# Fitting a minibinder to the Sigma D regulator

The helical site on the Sigma D regulator of Gammaproteobacteria poses a problem of mixed chemistry. Exposed nonpolar side chains lie among aspartates and glutamates, so a binder has to cover oily surface while leaving the nearby charges with water or a polar partner. Here a 63-residue minibinder is edited step by step, with each edit made on the current lead, the best design so far. All structures and binding outcomes are computational estimates, and none has been measured.

Target sequence: MFTGSTKTKQGWHLVDEMVKRWMQQRIELTHDFETLVSPKFEGDQSKYLADALSAFNQTLVDYVSAGHFEIYNELINEAREYNDGSLSNGIDLCKSIEHSTDLALAFNDKYAASAELVLERLPRDITELGNMLNRRFELEDQLIQAAHSCHRAKVA

Starting binder: PLFLDLGPAMRRLLKHFFRRNINDPETIERFFSKAEEDYKDDPEKLKAIREIYEEVKREVEAQ

The predicted pose of the binder on its target:
């Protein structure tokens, strides 16, 4: 029993699959962040810390690049189809998200080639990045919800 | 991409995106369609973006 056109459902399915894959990347990023802040490393802490930083930087770059170059564009396109003010809200959300990207890239640059002075700043930088990532995820969830609400209204 | 600023960190991020998607022509085409629309009044930025893509293609083909 179908309630909408097959092309319309297929298009929405594609965007949903892209977001699902992206959310899996967010789970991996969160896992690597939790490993990075874990207090249970013993013995050679510098080796384990360098490995955790490398893994986190990789998943951070994976997540941020997919958002910027794939996901935000598709979510804004979905919001644009309704032409009801969702587009203006989506653009404002993307501008807010962009400010956090500079912090993420600065962290990536700073910790890609470790030095002892840089490592002394790491606990503060990790805390600041974690707070910004939480805020970024909230904004991204609002963008997803805005596009999803438009999608549901169109199906009805 | 609405918010692309091609400083050194963003260039590395874009290279990462191209490497990850080099065998996915639909994703690459969607990216360039948007970039061409967003930056149609900035041909130097479009040229820089295309040069980054060509650099990644050469790197992957050399492997």
């Amino acid at each position: 029993m179908f309630t909408g056109s097959t092309k319309t459902k297929q298009g929405w399915h594609l965007v949903d699959e892209m977001v699902k894959r992206w959310m899996q990347q967010r789970i991996e990023l969160t896992h690597d962040f939790e490993t990075l802040v874990s207090p249970k490393f013993e013995g050679d802490q510098s080796k384990y810390l360098a490995d955790a930083l490398s893994a986190f930087n990789q998943t951070l770059v994976d997540y941020v690049s997919a958002g910027h170059f794939e996901i935000y564009n598709e979510l804004i396109n979905e919001a644009r189809e309704y032409n009801d003010g969702s587009l203006s809200n989506g653009i404002d959300l993307c501008k807010s998200i962009e400010h956090s990207t500079d912090l993420a890239l600065a962290f990536n640059d700073k910790y890609a080639a470790s030095a002892e002075l840089v490592l002394e700043r790491l606990p503060r930088d990790i805390t600041e990045l974690g707070n910004m990532l939480n805020r970024r995820f909230e904004l991204e969830d609002q963008l997803i919800q805005a596009a999803h609400s438009c999608h549901r209204a169109k199906v009805a | 991409p609405l918010f692309l600023d091609l400083g050194p960190a963003m260039r590395r991020l874009l290279k990462h995106f191209f490497r990850r998607n080099i065998n996915d022509p639909e994703t690459i085409e969607r990216f360039f369609s948007k970039a061409e629309e967003d930056y149609k009044d900035d041909p130097e930025k479009l040229k820089a973006i295309r040069e980054i893509y060509e650099e990644v293609k050469r790197e992957v083909e050399a492997q």

The starting binder meets the site with two helices. Helix 1 runs past target V61, D62, S65 and F69 and reaches L105 and D109, while helix 2 lies against target F69, E70, N73 and E74.

## Step 1: F3M

The loop edit F3M leaves predicted binding essentially unchanged. Binder F3 only grazes target E98, and methionine finds no lasting contact, so there seems little to lose or gain. The starting design remains the current lead.

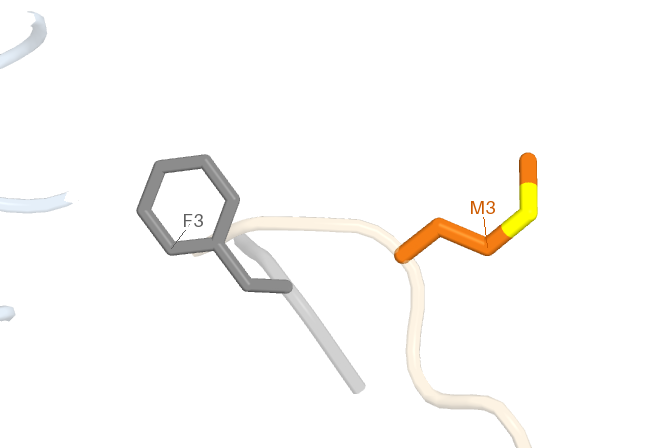
Close-up of F3M, with the old binder laid onto the new pose, the old side chain gray and the new one orange; target residues, blue in close-ups, are too distant to appear here. In every panel, a dashed line is a polar contact in that particular model; some don't hold up in repeat predictions, and the text doesn't count them.

## Step 2: F17L

With F17L in helix 1, predicted binding is much weaker. Phenylalanine rests against target S65, F69 and E70, whereas leucine reaches only F69. The pose also shifts, and binder L13 meets target H68. The smaller side chain probably cannot span the surface that a flat ring covers, and the edit is dropped.

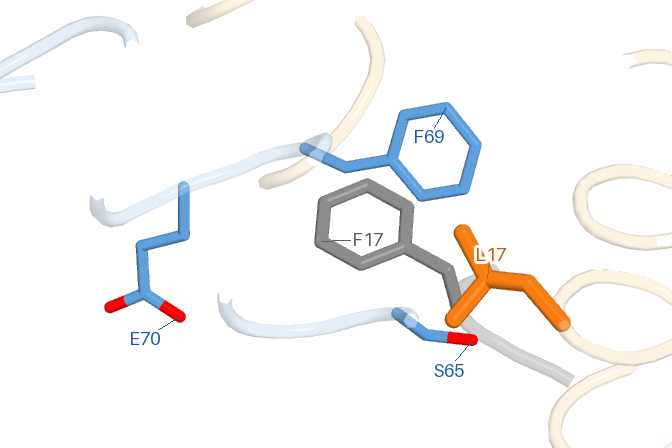
F17L with target S65, F69 and E70.

## Step 3: A9R

A9R, in helix 1, improves predicted binding. Alanine touches only target L105. Arginine keeps that contact, extends to A106 and forms a salt bridge with D109. Its build appears to suit this patch, with a hydrocarbon stem for the nonpolar residues and a positive tip for the carboxylate. The A9R design becomes the current lead.

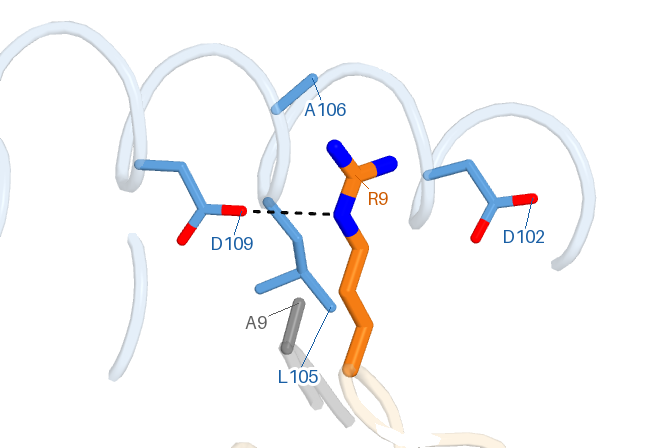
A9R with target D102, L105, A106 and D109.

## Step 4: L13H

L13H, also in helix 1, reduces predicted binding. Both side chains sit against target V64, S65, F69 and L105, so the contacts alone do not explain the loss. A likely cost is burying histidine's polar nitrogens among mostly nonpolar neighbours. Leucine stays.

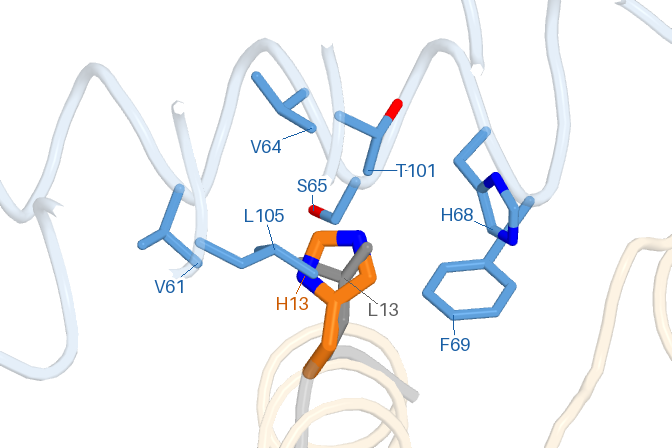
L13H among target residues including V64, S65, F69 and L105.

## Step 5: F17W

F17W makes predicted binding stronger. Tryptophan covers target S65, F69 and E70 as phenylalanine does, and adds a hydrogen bond to E70. Elsewhere, binder L4 leaves target F69, and binder R30 loses both its contact with target M18 and its proximity to the like-charged R21.

Taken with F17L, this suggests that the position favors a broad aromatic face, with the indole NH offering the neighbouring acid a partner. The current lead now carries A9R and F17W.

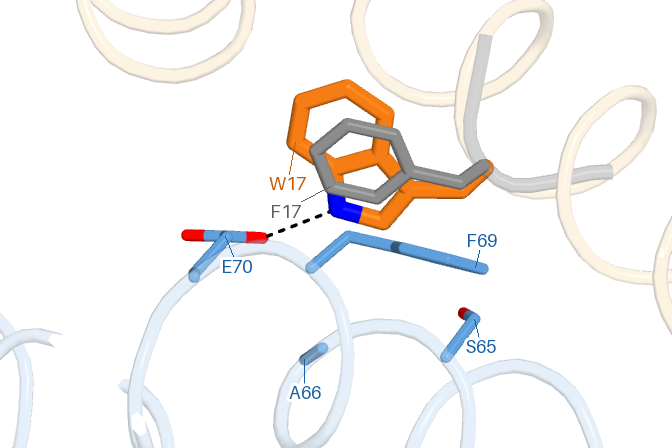
F17W with target S65, A66, F69 and E70.

## Step 6: F31I

After F31I in helix 2, predicted binding is weaker. Isoleucine still touches target F69, but its branch close to the backbone may fit this helical position poorly. Binder R9 also loses its salt bridge to target D109 and meets D102, while binder L4 and M10 gain contacts with target E98. The cost may therefore lie partly away from the edit, which is not kept.

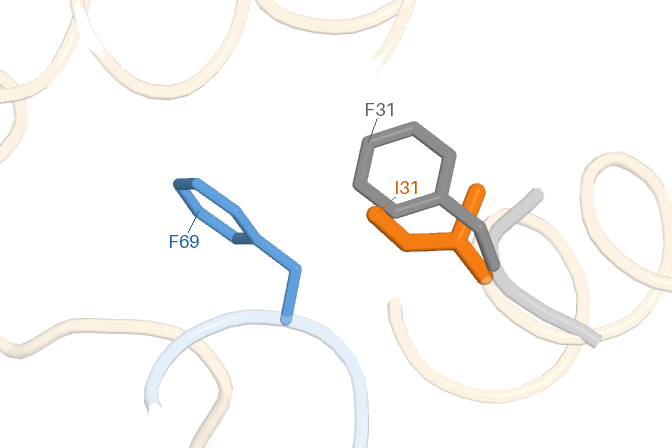
F31I beside target F69.

## Step 7: L14M

L14M, in helix 1, has no clear effect on predicted binding. Either nonpolar side chain lies against target F69, and methionine seems an adequate substitute. In the binder's loop, L4 replaces F3 against that same ring. The current lead keeps L14.

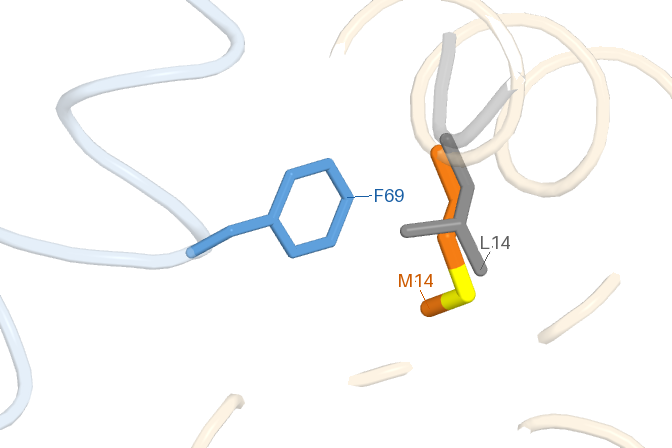
L14M beside target F69.

## Step 8: P1N

With P1N at the binder's N terminus, predicted binding stays about the same. Proline has no stable partner, whereas asparagine hydrogen-bonds to target N73. Binder F3 also moves from target F69 to H68, Y72 and C94. New contacts at a chain end may be too mobile or exposed to add much, and the edit is set aside.

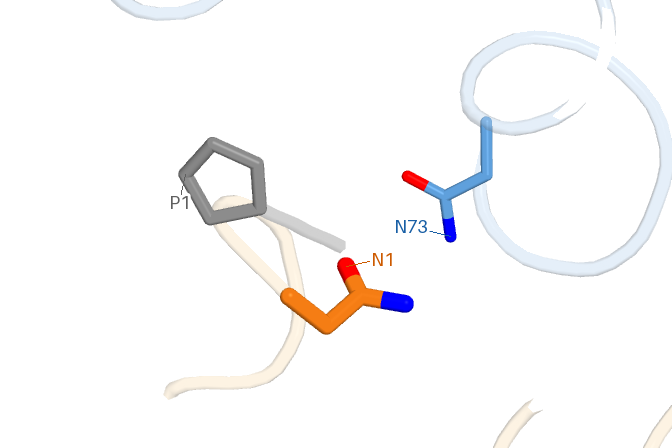
P1N with target N73.

## Step 9: R12N

R12N in helix 1 leaves predicted binding about level. Arginine forms a salt bridge with target D109, and asparagine makes no persistent contact. Binder R9 also pairs with that acid in the current lead, which may make the second bridge dispensable. R12 is retained.

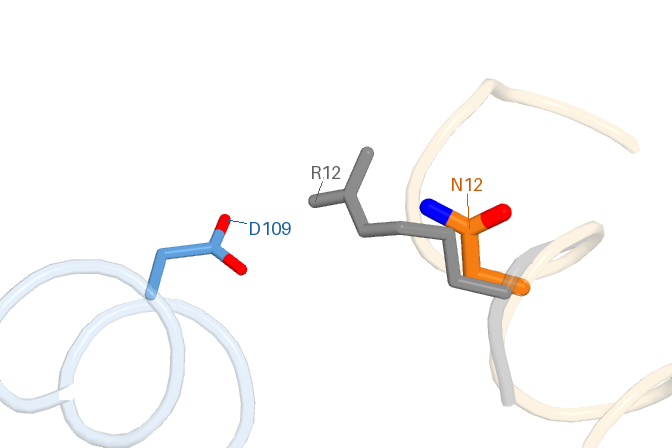
R12N with target D109.

## Step 10: D24Q

For D24Q, predicted binding is effectively unchanged. The position lies in the loop between the binder's two contacting helices, and neither residue engages the target steadily. Removing a negative charge here apparently matters little, and the current lead stands.

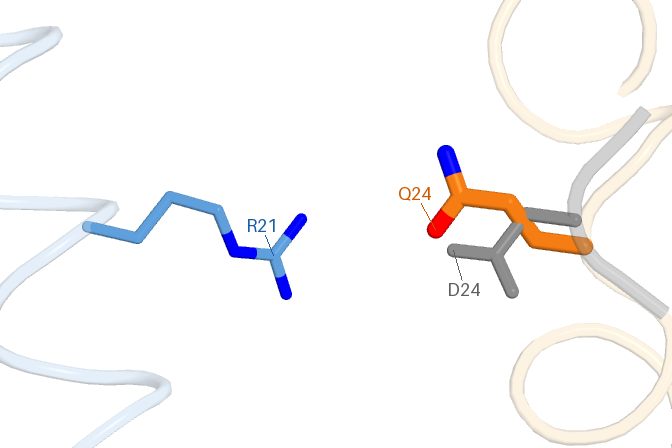
D24Q with target R21.

## Step 11: F31L

F31L gives much the same predicted binding as the current lead. Leucine takes over phenylalanine's contact with target F69, so an aromatic ring does not seem essential. Because its isomer isoleucine fares worse, shape probably matters more than volume here. The edit is not carried forward.

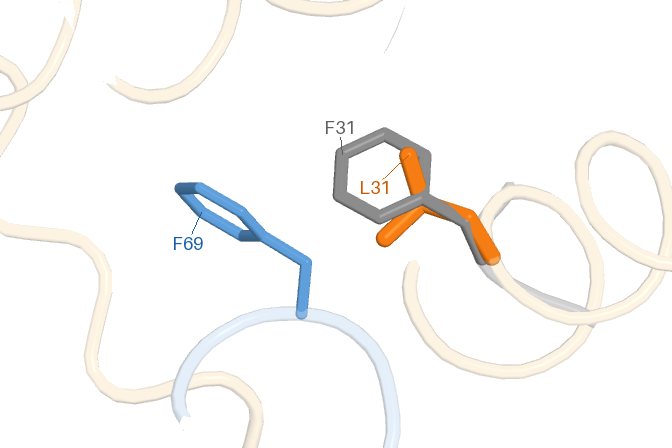
F31L beside target F69.

## Step 12: L13M

Predicted binding holds roughly steady with L13M. Methionine keeps leucine's contacts with target V64, S65, F69 and L105 and also reaches H68 and T101. It preserves the nonpolar character, but the cost of ordering a more flexible chain may offset the extra reach. The current lead keeps leucine.

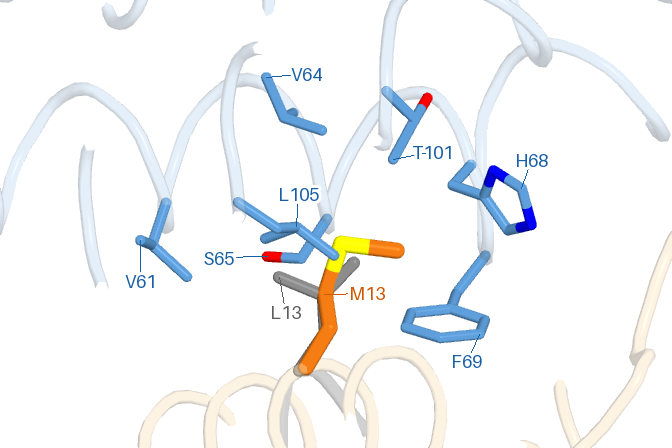
L13M with target V61, V64, S65, H68, F69, T101 and L105.

## Step 13: L13D

L13D sharply reduces predicted binding. Aspartate hydrogen-bonds to target S65 and still touches F69 and L105, but loses V64. Binder W17 also loses its hydrogen bond to target E70, which now pairs with binder R30.

One hydrogen bond probably cannot repay the cost of stripping water from a carboxylate. The histidine and methionine results likewise point to a nonpolar preference here. The edit is discarded.

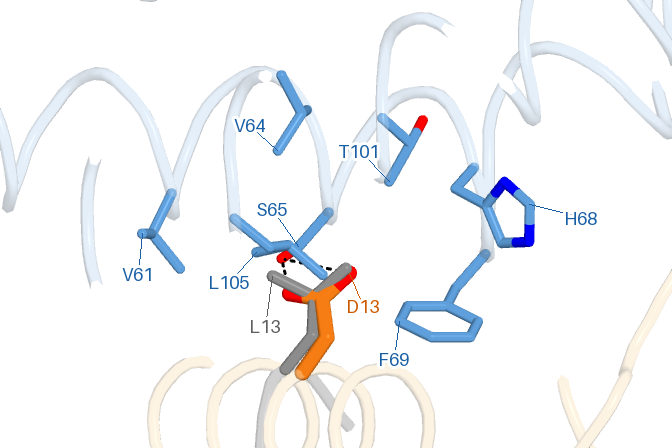
L13D among target residues including V64, S65, F69 and L105.

## Step 14: F31Y

F31Y makes little difference to predicted binding. Tyrosine's ring meets target F69 as phenylalanine's does, and its hydroxyl gains no target partner. The added polar group seems tolerated while the nonpolar contact survives. Binder F31 stays.

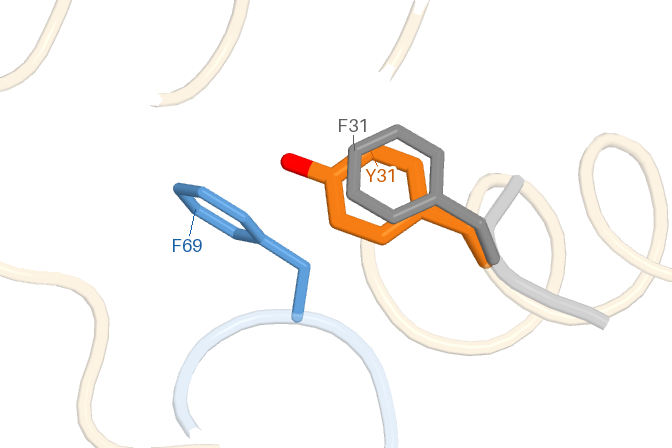
F31Y beside target F69.

## Step 15: F3L

With F3L, predicted binding is about unchanged. In the current lead, binder F3 leans on target F69, whereas leucine only brushes target K95 and E98. Its neighbours may compensate: binder L4 takes up target F69, and binder L2 touches target Y72 and makes a backbone hydrogen bond to N73. The loop seems to have several comparable arrangements, and the edit is not adopted.

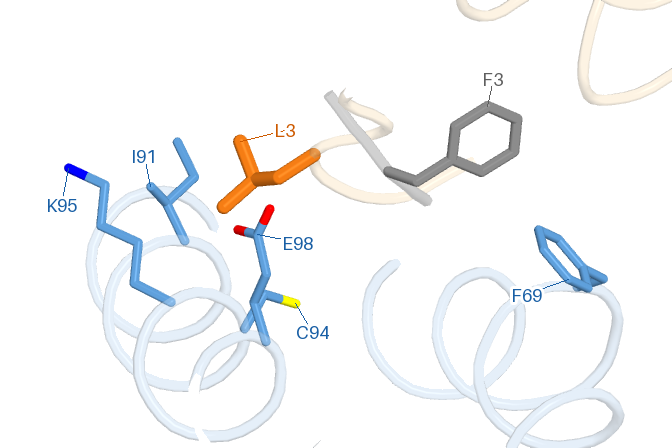
F3L with target F69, I91, C94, K95 and E98.

## Step 16: D38N

D38N, in helix 2, leaves predicted binding about where it is. Aspartate and asparagine both make only glancing contact with target N73, so neutralizing the charge alters little at this interface. The current lead keeps D38.

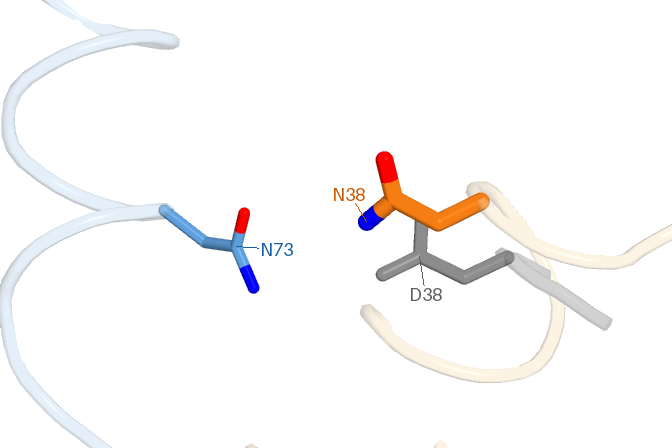
D38N with target N73.

## Step 17: F31K

F31K makes predicted binding far weaker. Lysine hydrogen-bonds to the backbone of target F69 but gives up the packing against it. Binder F3 also leaves that residue for target C94, and binder K34 no longer rests on target N73. Since leucine and tyrosine are tolerated, the likely problem is a charge where the target's ring needs nonpolar cover. The edit is dropped.

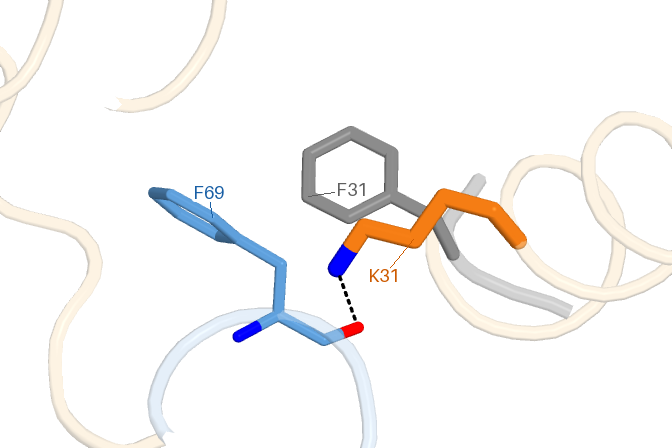
F31K beside target F69.

## Step 18: K34Y

With K34Y in helix 2, predicted binding is improved. Lysine touches target N73 and forms a salt bridge with E74. Tyrosine lies along target N73, E74 and N77 and hydrogen-bonds to E74, while binder D38 gains a salt bridge with target R80.

A rigid ring that covers more of the target helix and still gives the acid a partner plausibly outweighs the lost charge pair. K34Y joins A9R and F17W in the current lead.

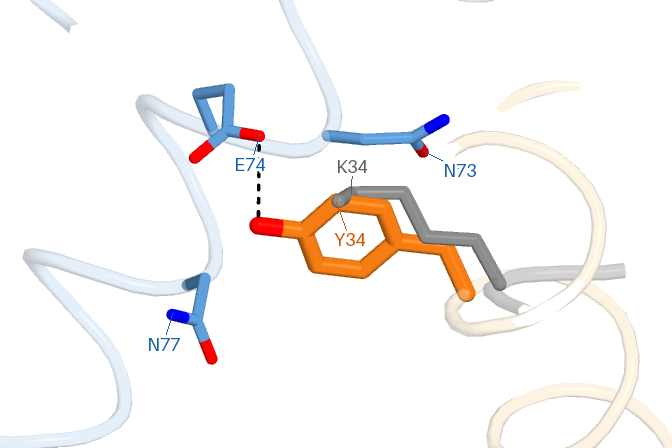
K34Y with target N73, E74 and N77.

## Step 19: D38G

D38G produces no appreciable change in predicted binding. Glycine loses the salt bridge to target R80 and makes no lasting contact in its place. This suggests that the gain from K34Y owes little to that bridge. The current lead is kept.

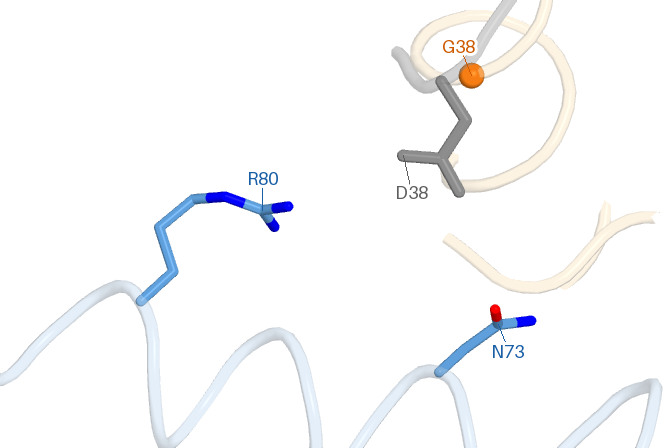
D38G with target N73 and R80.

## The resulting design

The best design overall carries A9R, F17W and K34Y. Its predicted binding is much stronger than that of the starting binder, and its interface is modelled with confidence.

Final binder: PLFLDLGPRMRRLLKHWFRRNINDPETIERFFSYAEEDYKDDPEKLKAIREIYEEVKREVEAQ

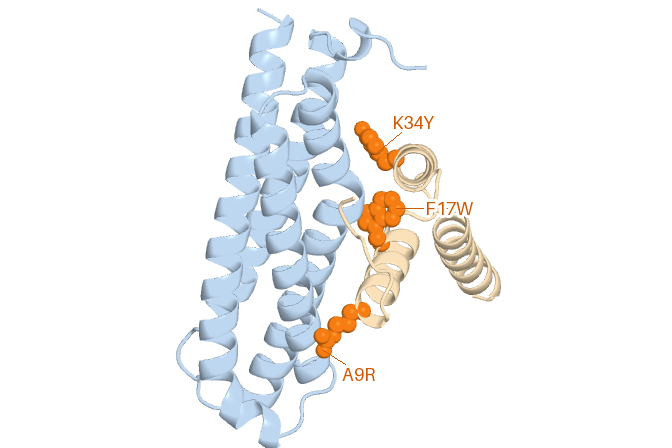
The whole final complex, with the target pale blue, the binder pale orange and the side chains changed by A9R, F17W and K34Y as orange spheres.

## What this target wants from a binder

The predictions favor a nonpolar core around target F69, formed by binder M10, L13, L14, W17 and F31. Among the positions tested, 13, 17 and 31 suffer the large losses. Position 13 suits leucine or methionine, and position 17 prefers a large aromatic, with tryptophan the best tried. Position 31 accepts phenylalanine, tyrosine or leucine.

Around that core, the favored side chains combine packing with a polar bond to an acid: binder R9 with target D109, binder W17 with target E70, and binder Y34 with target E74. Binder H16 and R20 both engage target D62, though no edit tests their importance. The loop edits make little difference, and the salt bridges from binder R12 and D38 can each be removed with little predicted cost.

The predictions argue against histidine or aspartate at binder position 13, against shrinking the ring at 17 to leucine, and against lysine or β-branched isoleucine at 31. Where a charged residue enters this core, the hydrogen bond it gains does not rescue predicted binding.